User: The target is a type II toxin-antitoxin system RelE/ParE family toxin from uncultured Sphingomonas sp.

Target sequence: MSGSDEYGIAFTPAARGDLREIARFMAGVRGNDDATALVRSINDHVMALRTFPLRGAVPEEAHDMQNRSFRQLVHLDYQIVYTVAAKTVVVLLIADGRRDMQALLHERGLALDLAPDP

Starting minibinder: MSKILKLFKKWIKELIEEYFEDGDISKKEFKAVLAAKIKIFVSNYEEYKEEDEDDEEEEDVKEFFLKLAENIDDLDDEEFEKLIKLLKKLQ

Predicted complex (target, then binder):
């Protein structure tokens, strides 16, 4: 059950960029040691999904769009949005909870909006 | 060409470019990310289709990608390279 039945973990290129921006900001405000600890803490929470991939809640933004593919974890005021595909947890974005999640989902192509193509 | 097919090609183009230019993405990671993008695309296509668009060619494309997402984890290296060649042709 454990180990051999665990899900994989992957970050999209955009989600990896999110982590880098979070680390860069924290390093500028509180120094490199605090930035490293923050990234490690976020990563540890993501790694816990290897055994319980569906423990995250469906975001309220996704309920209105009838898109139940998304799940999220909340950690230290960060929202970690992910989905499960090909026996792998795929992290799609990581954002400060003060940001507009609906706008972020559209920006990342995670909620289609065909209006921007005149 | 429909708007939804254009969006899918854009997503795939971006992923392929990142895979080949960023040496840190493994084949396993690429497969998982591709499957996730296909799953999200198909979910959004159903919402888009309800906006009164009737395109039988797009339904065939949707079925193709659903089958691909179900089987992508089972591809060997040779099949994976063929998939990459196919995806590059969509650009």
């Amino acid at each position: 059950m454990s180990g051999s039945d665990e899900y994989g973990i992957a970050f999209t290129p955009a989600a990896r960029g999110d982590l880098r921006e979070i680390a860069r900001f924290m390093a500028g405000v509180r120094g490199n040691d605090d930035a490293t600890a923050l990234v490690r803490s976020i990563n540890d929470h993501v790694m816990a999904l290897r055994t319980f991939p569906l423990r995250g809640a469906v975001p309220e933004e996704a309920h209105d769009m009838q898109n139940r593919s998304f799940r999220q974890l909340v950690h230290l005021d960060y929202q970690i949005v992910y989905t499960v595909a090909a026996k792998t947890v795929v992290v799609l974005l990581i954002a400060d909870g003060r940001r507009d999640m609906q706008a972020l989902l559209h920006e990342r192509g995670l909620a289609l909006d065909l209006a921007p193509d005149p | 060409m429909s708007k939804i097919l254009k969006l899918f090609k854009k997503w795939i183009k971006e992923l392929i470019e990142e895979y080949f230019e960023d040496g840190d993405i493994s084949k396993k990671e690429f497969k998982a990310v591709l499957a996730a993008k296909i799953k999200i695309f198909v979910s959004n296509y159903e919402e888009y289709k309800e906006e009164d668009e009737d395109d039988e060619e797009e339904e065939d494309v949707k079925e193709f990608f659903l089958k691909l997402a179900e089987n992508i984890d089972d591809l060997d290296d040779e099949e994976f390279e063929k998939l990459i060649k196919l995806l590059k042709k969509l650009q």

Every structure and effect on binding here is a computational prediction, not a measurement.

Does the binder's I40Q mutant bind more tightly than the starting design?

Reply: No, predicted binding is weaker. This helix 2 side chain turns polar, but neither design has a reliable pose, so contacts cannot explain the loss. I40 stays.

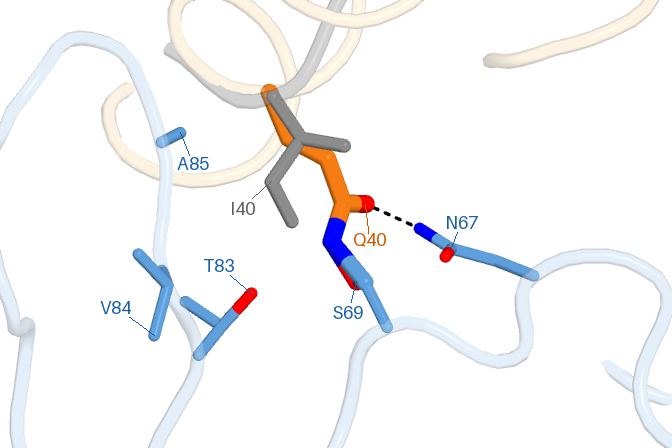
I40Q near target N67, S69 and T83, with the old binder overlaid on the new pose (old side chain gray, new orange, target residues blue). Throughout, dashed lines are the polar contacts of just the one model drawn; the description keeps to bonds found in a majority of the models.

User: Do K3R, K39E and S43G together strengthen, weaken or preserve binding?

Reply: They weaken it, by this estimate, and are dropped. Helix 1 keeps its charge, while helix 2 takes a charge reversal and a flexible glycine. With the pose still uncertain, the cause is unclear.

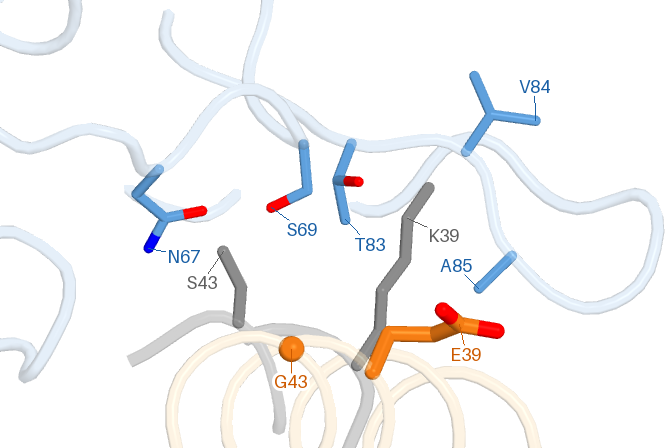
K39E and S43G near target N67, T83 and V84.

User: True or false: with K39G, the binder binds less well.

Reply: True, as predicted, so K39 stays. Glycine may destabilize helix 2, though there are no dependable contacts to judge from.

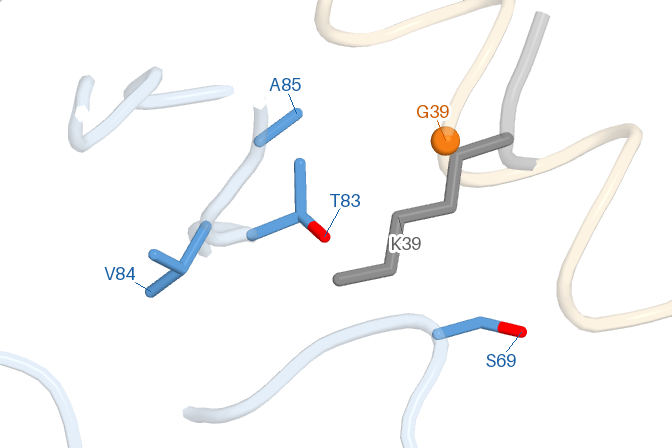
K39G near target T83, V84 and A85.

User: How does binding shift, if at all, with V33I?

Reply: It shifts upward in the prediction, making this the best design so far. The binder now adopts a defined pose, with I33 of helix 2 against target A10 and T12. The extra carbon probably fills that patch better.

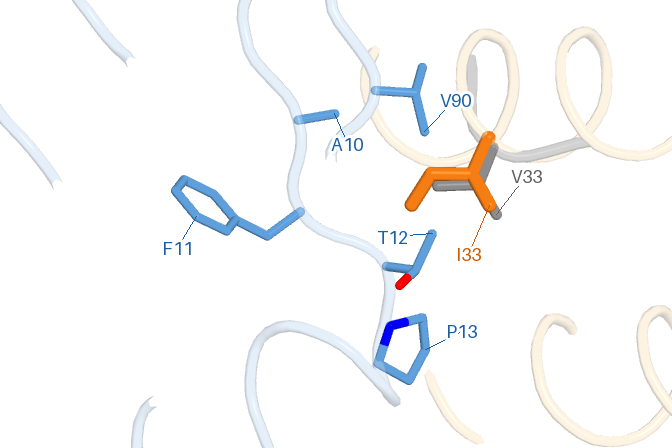
V33I near target A10, T12 and V90.

User: Does adding D73E make it bind more tightly?

Reply: Yes, modelled binding is tighter, and the change is kept. In helix 3, D73 only grazes target A86. The longer E73 lies against target K87 and hydrogen-bonds to T88 and the backbone of A86 and K87, suggesting that reach matters. Binder W11, K37 and Y48 also gain contacts with target A111, G109 and L112, respectively.

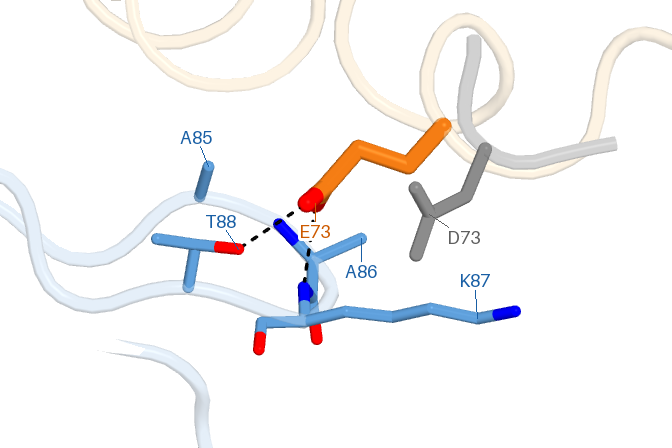
D73E near target A86, K87 and T88.

User: What is your estimate for A36R with E73K?

Reply: Binding is expected to weaken, so neither is kept. Binder A36, in helix 2, rests on target V90. In the mutant's different pose, neither R36 nor K73 holds a contact. Crowding at 36 or the lost hydrogen bonds at 73 could be responsible.

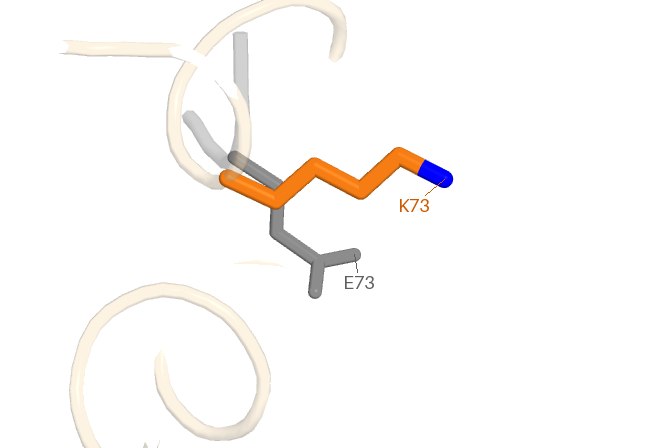
E73K, with the old binder overlaid on the new pose and no target residue near enough to draw.

User: True or false: K39R with E73L binds less well than the best design so far.

Reply: True, by prediction, and both are discarded. Binder K39 hydrogen-bonds to the backbone of target V84, whereas R39 merely brushes V84 and A85. Binder L73 meets target A86 but cannot make glutamate's hydrogen bonds, and the contacts gained elsewhere with D73E vanish. Lost polar anchoring is a plausible cause.

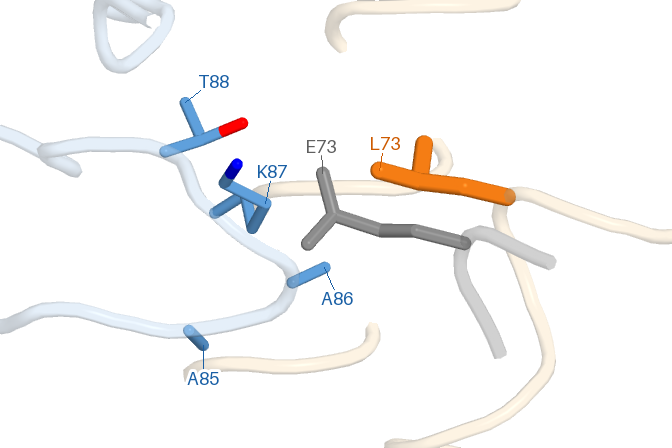
E73L near target A86, K87 and T88.

User: How does binding shift with E14D, E29Q and K37Y?

Reply: Computed binding rises, and all three carry forward. The pose shifts, and D14 in helix 1 meets target P13, where E14 has no lasting contact. In helix 2, Q29 trades a salt bridge to target R16 for contact with A10 and a hydrogen bond to the I9 backbone. Binder Y37 trades a hydrogen bond to target G109 for packing against T12.

Binder E18 and D24 now pair with target R16, and binder L15 reaches P13, although some contacts with target A111 and L112 are lost. No single change can be credited.

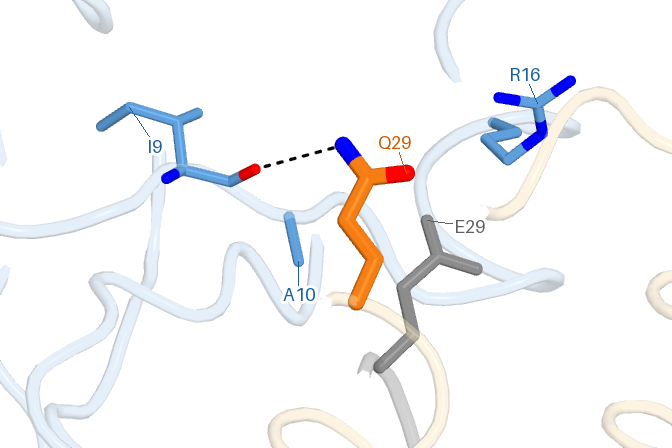
E29Q near target I9, A10 and R16.

User: Does a mutant with E18L, Q29N, S43Q and E73I bind more tightly?

Reply: No, predicted binding is far weaker, with no reliable pose, so none is kept. Leucine cannot reproduce binder E18's salt bridge to target R16, and N29 may be too short to reach target I9. Binder S43 and E73, previously skimming target N67 and resting on A86 respectively, could also contribute.

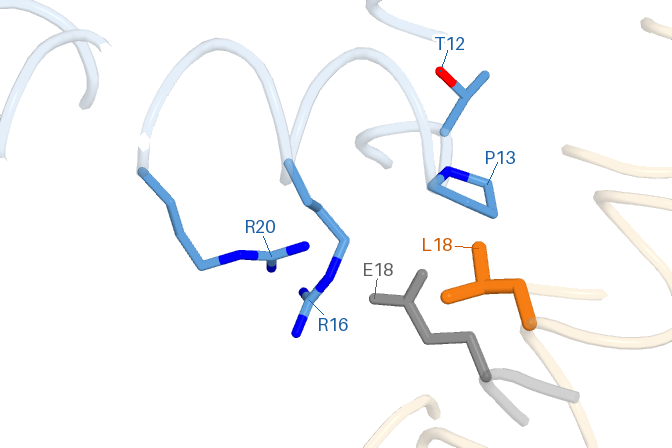
E18L near target P13, R16 and R20, with the mutant overlaid on the earlier pose.

User: Do Q29M, I33L and K39S strengthen, weaken or preserve binding?

Reply: They weaken it greatly, by this estimate, and are dropped. The pose becomes uncertain. Methionine lacks the amide that bonds to target I9, leucine reshapes the contact with target A10 and T12, and serine probably falls short of lysine's partners, target T83 and V84. Their separate costs are unknown.

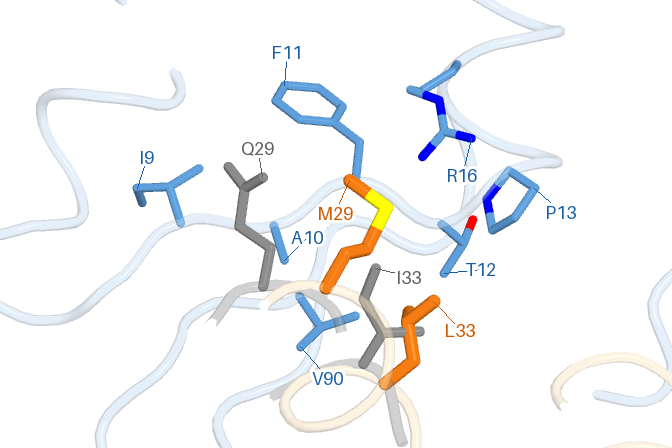
I33L and Q29M near target I9, A10 and T12.

User: True or false: L15K leaves the binder binding less well.

Reply: True, in the prediction, so L15 stays. This helix 1 leucine sits against target P13, while lysine hydrogen-bonds to the target's R108 backbone in a shifted pose. Binder W11 and D22 find new contacts, but these apparently fail to offset losing both salt bridges to target R16.

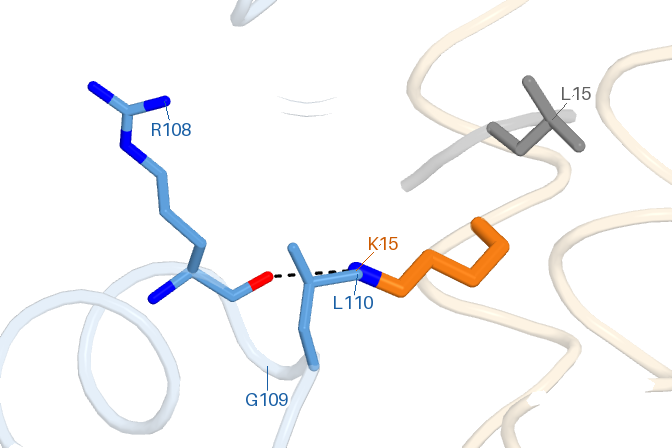
L15K near target R108, G109 and L110, with the old binder overlaid on the new pose.

User: Which way does binding move with D24I and A35M?

Reply: Upward, as modelled, giving a new best design so far. In a binder loop, I24 lies against target R16 in place of a salt bridge. In helix 2, M35 covers target A85 and A86, which alanine scarcely reaches, and binder I40 gains target L110. Added nonpolar packing may explain the joint gain.

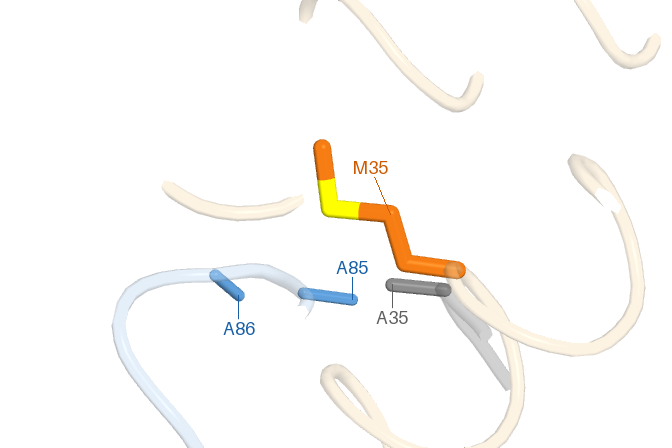
A35M near target A85 and A86.

User: Does the I33A mutant bind more tightly?

Reply: No, computed binding is weaker, and I33 stays. Alanine loses target A10 and T12 and only grazes V90, while binder Y48 lets go of target L112. Together with V33I, this suggests that the patch needs enough nonpolar bulk.

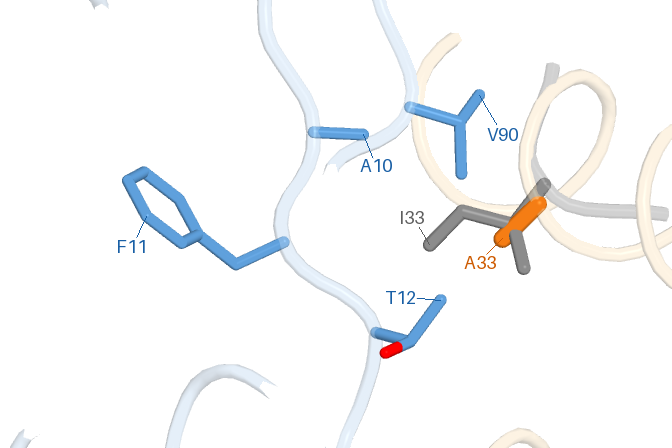
I33A near target A10, T12 and V90.

User: What is your estimate for K3R alone?

Reply: Predicted binding is about the same, so K3 stays. In helix 1, lysine has no persistent contact, and arginine adds a hydrogen bond to the target's H106 backbone without evident benefit.

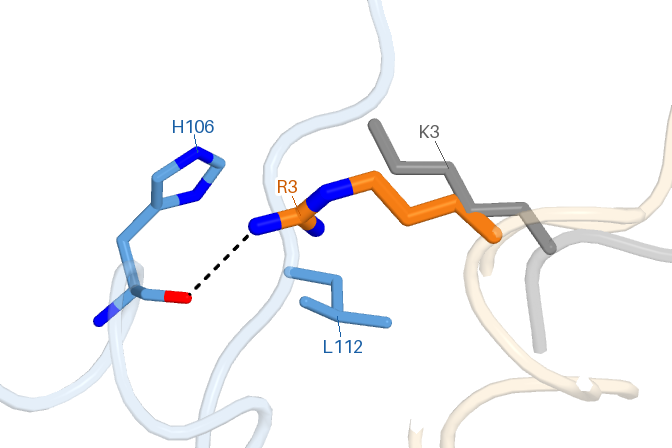
K3R near target H106 and L112.

User: True or false: E47K makes binding worse.

Reply: False; it is expected to bind about as well, and is not adopted. This helix 2 position swaps faint contacts with target N67 and R68 for one with D113. Binder Y48 again loses target L112, so that contact seems dispensable.

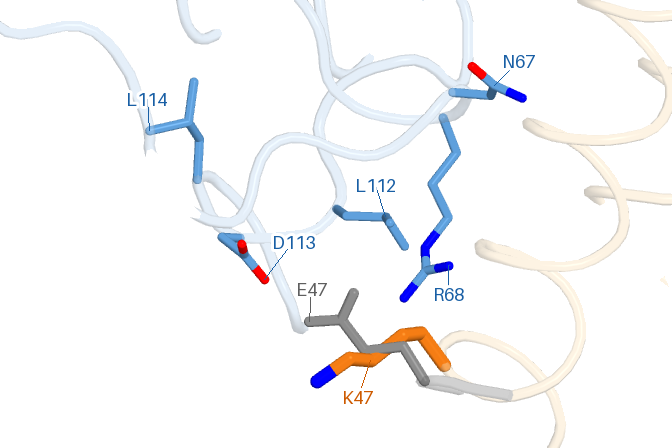
E47K near target N67, R68 and D113.

User: How does binding shift with L7I, E51K, D54Y and K88Q?

Reply: It shifts upward, by prediction, and all four are kept. In helix 1, I7 settles against target G109, which L7 only skims. In helix 2, K51 gains a faint contact with target L114. Binder positions 54, in a loop, and 88, in helix 4, hold no contact before or after, and Y48 loses its hydrogen bond to target L112. These small differences do not clearly explain the gain.

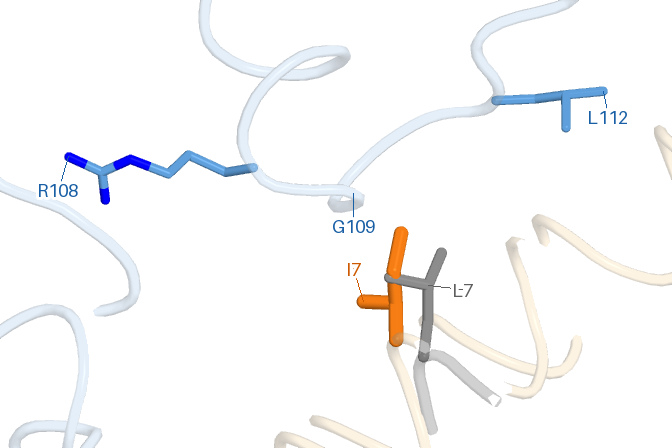
L7I near target R108, G109 and L112.

User: Which design is best overall, and what does this target want?

Reply: That last mutant is best, with a confidently modelled interface and far better predicted binding than the start.

Final sequence: MSKILKIFKKWIKDLIEEYFEDGIISKKQFKAILMAYIKIFVSNYEEYKEKDEYDEEEEDVKEFFLKLAENIEDLDDEEFEKLIKLLQKLQ

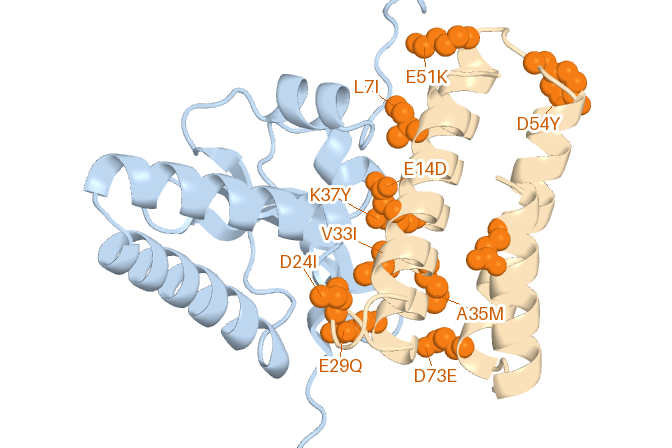
The final complex, with the target pale blue, the binder pale orange and side chains that differ from the start as orange spheres.

The predictions favor a largely nonpolar face on binder helix 2: I33 against target A10 and T12, M35 on A86, a small A36 on V90, Y37 on T12, and I40 against F70, L92 and L110.

They also favor polar side chains around that face. Binder Q29 bonds to target I9, K39 to T83 and V84, and N44 to R68 and G109. Binder E47 pairs with target R68, though it tolerates lysine in the preceding design.

Beyond helix 2, binder I7 and W11 cover target G109, D14 meets P13, and an acidic E18 and nonpolar I24 engage R16. Glutamate is favored over aspartate at binder position 73, although it ends up simply resting on target A86.

The predictions argue against shrinking binder I33, putting lysine at 15, glycine at 39 or glutamine at 40, and combining changes that remove several hydrogen bonds or salt bridges at once.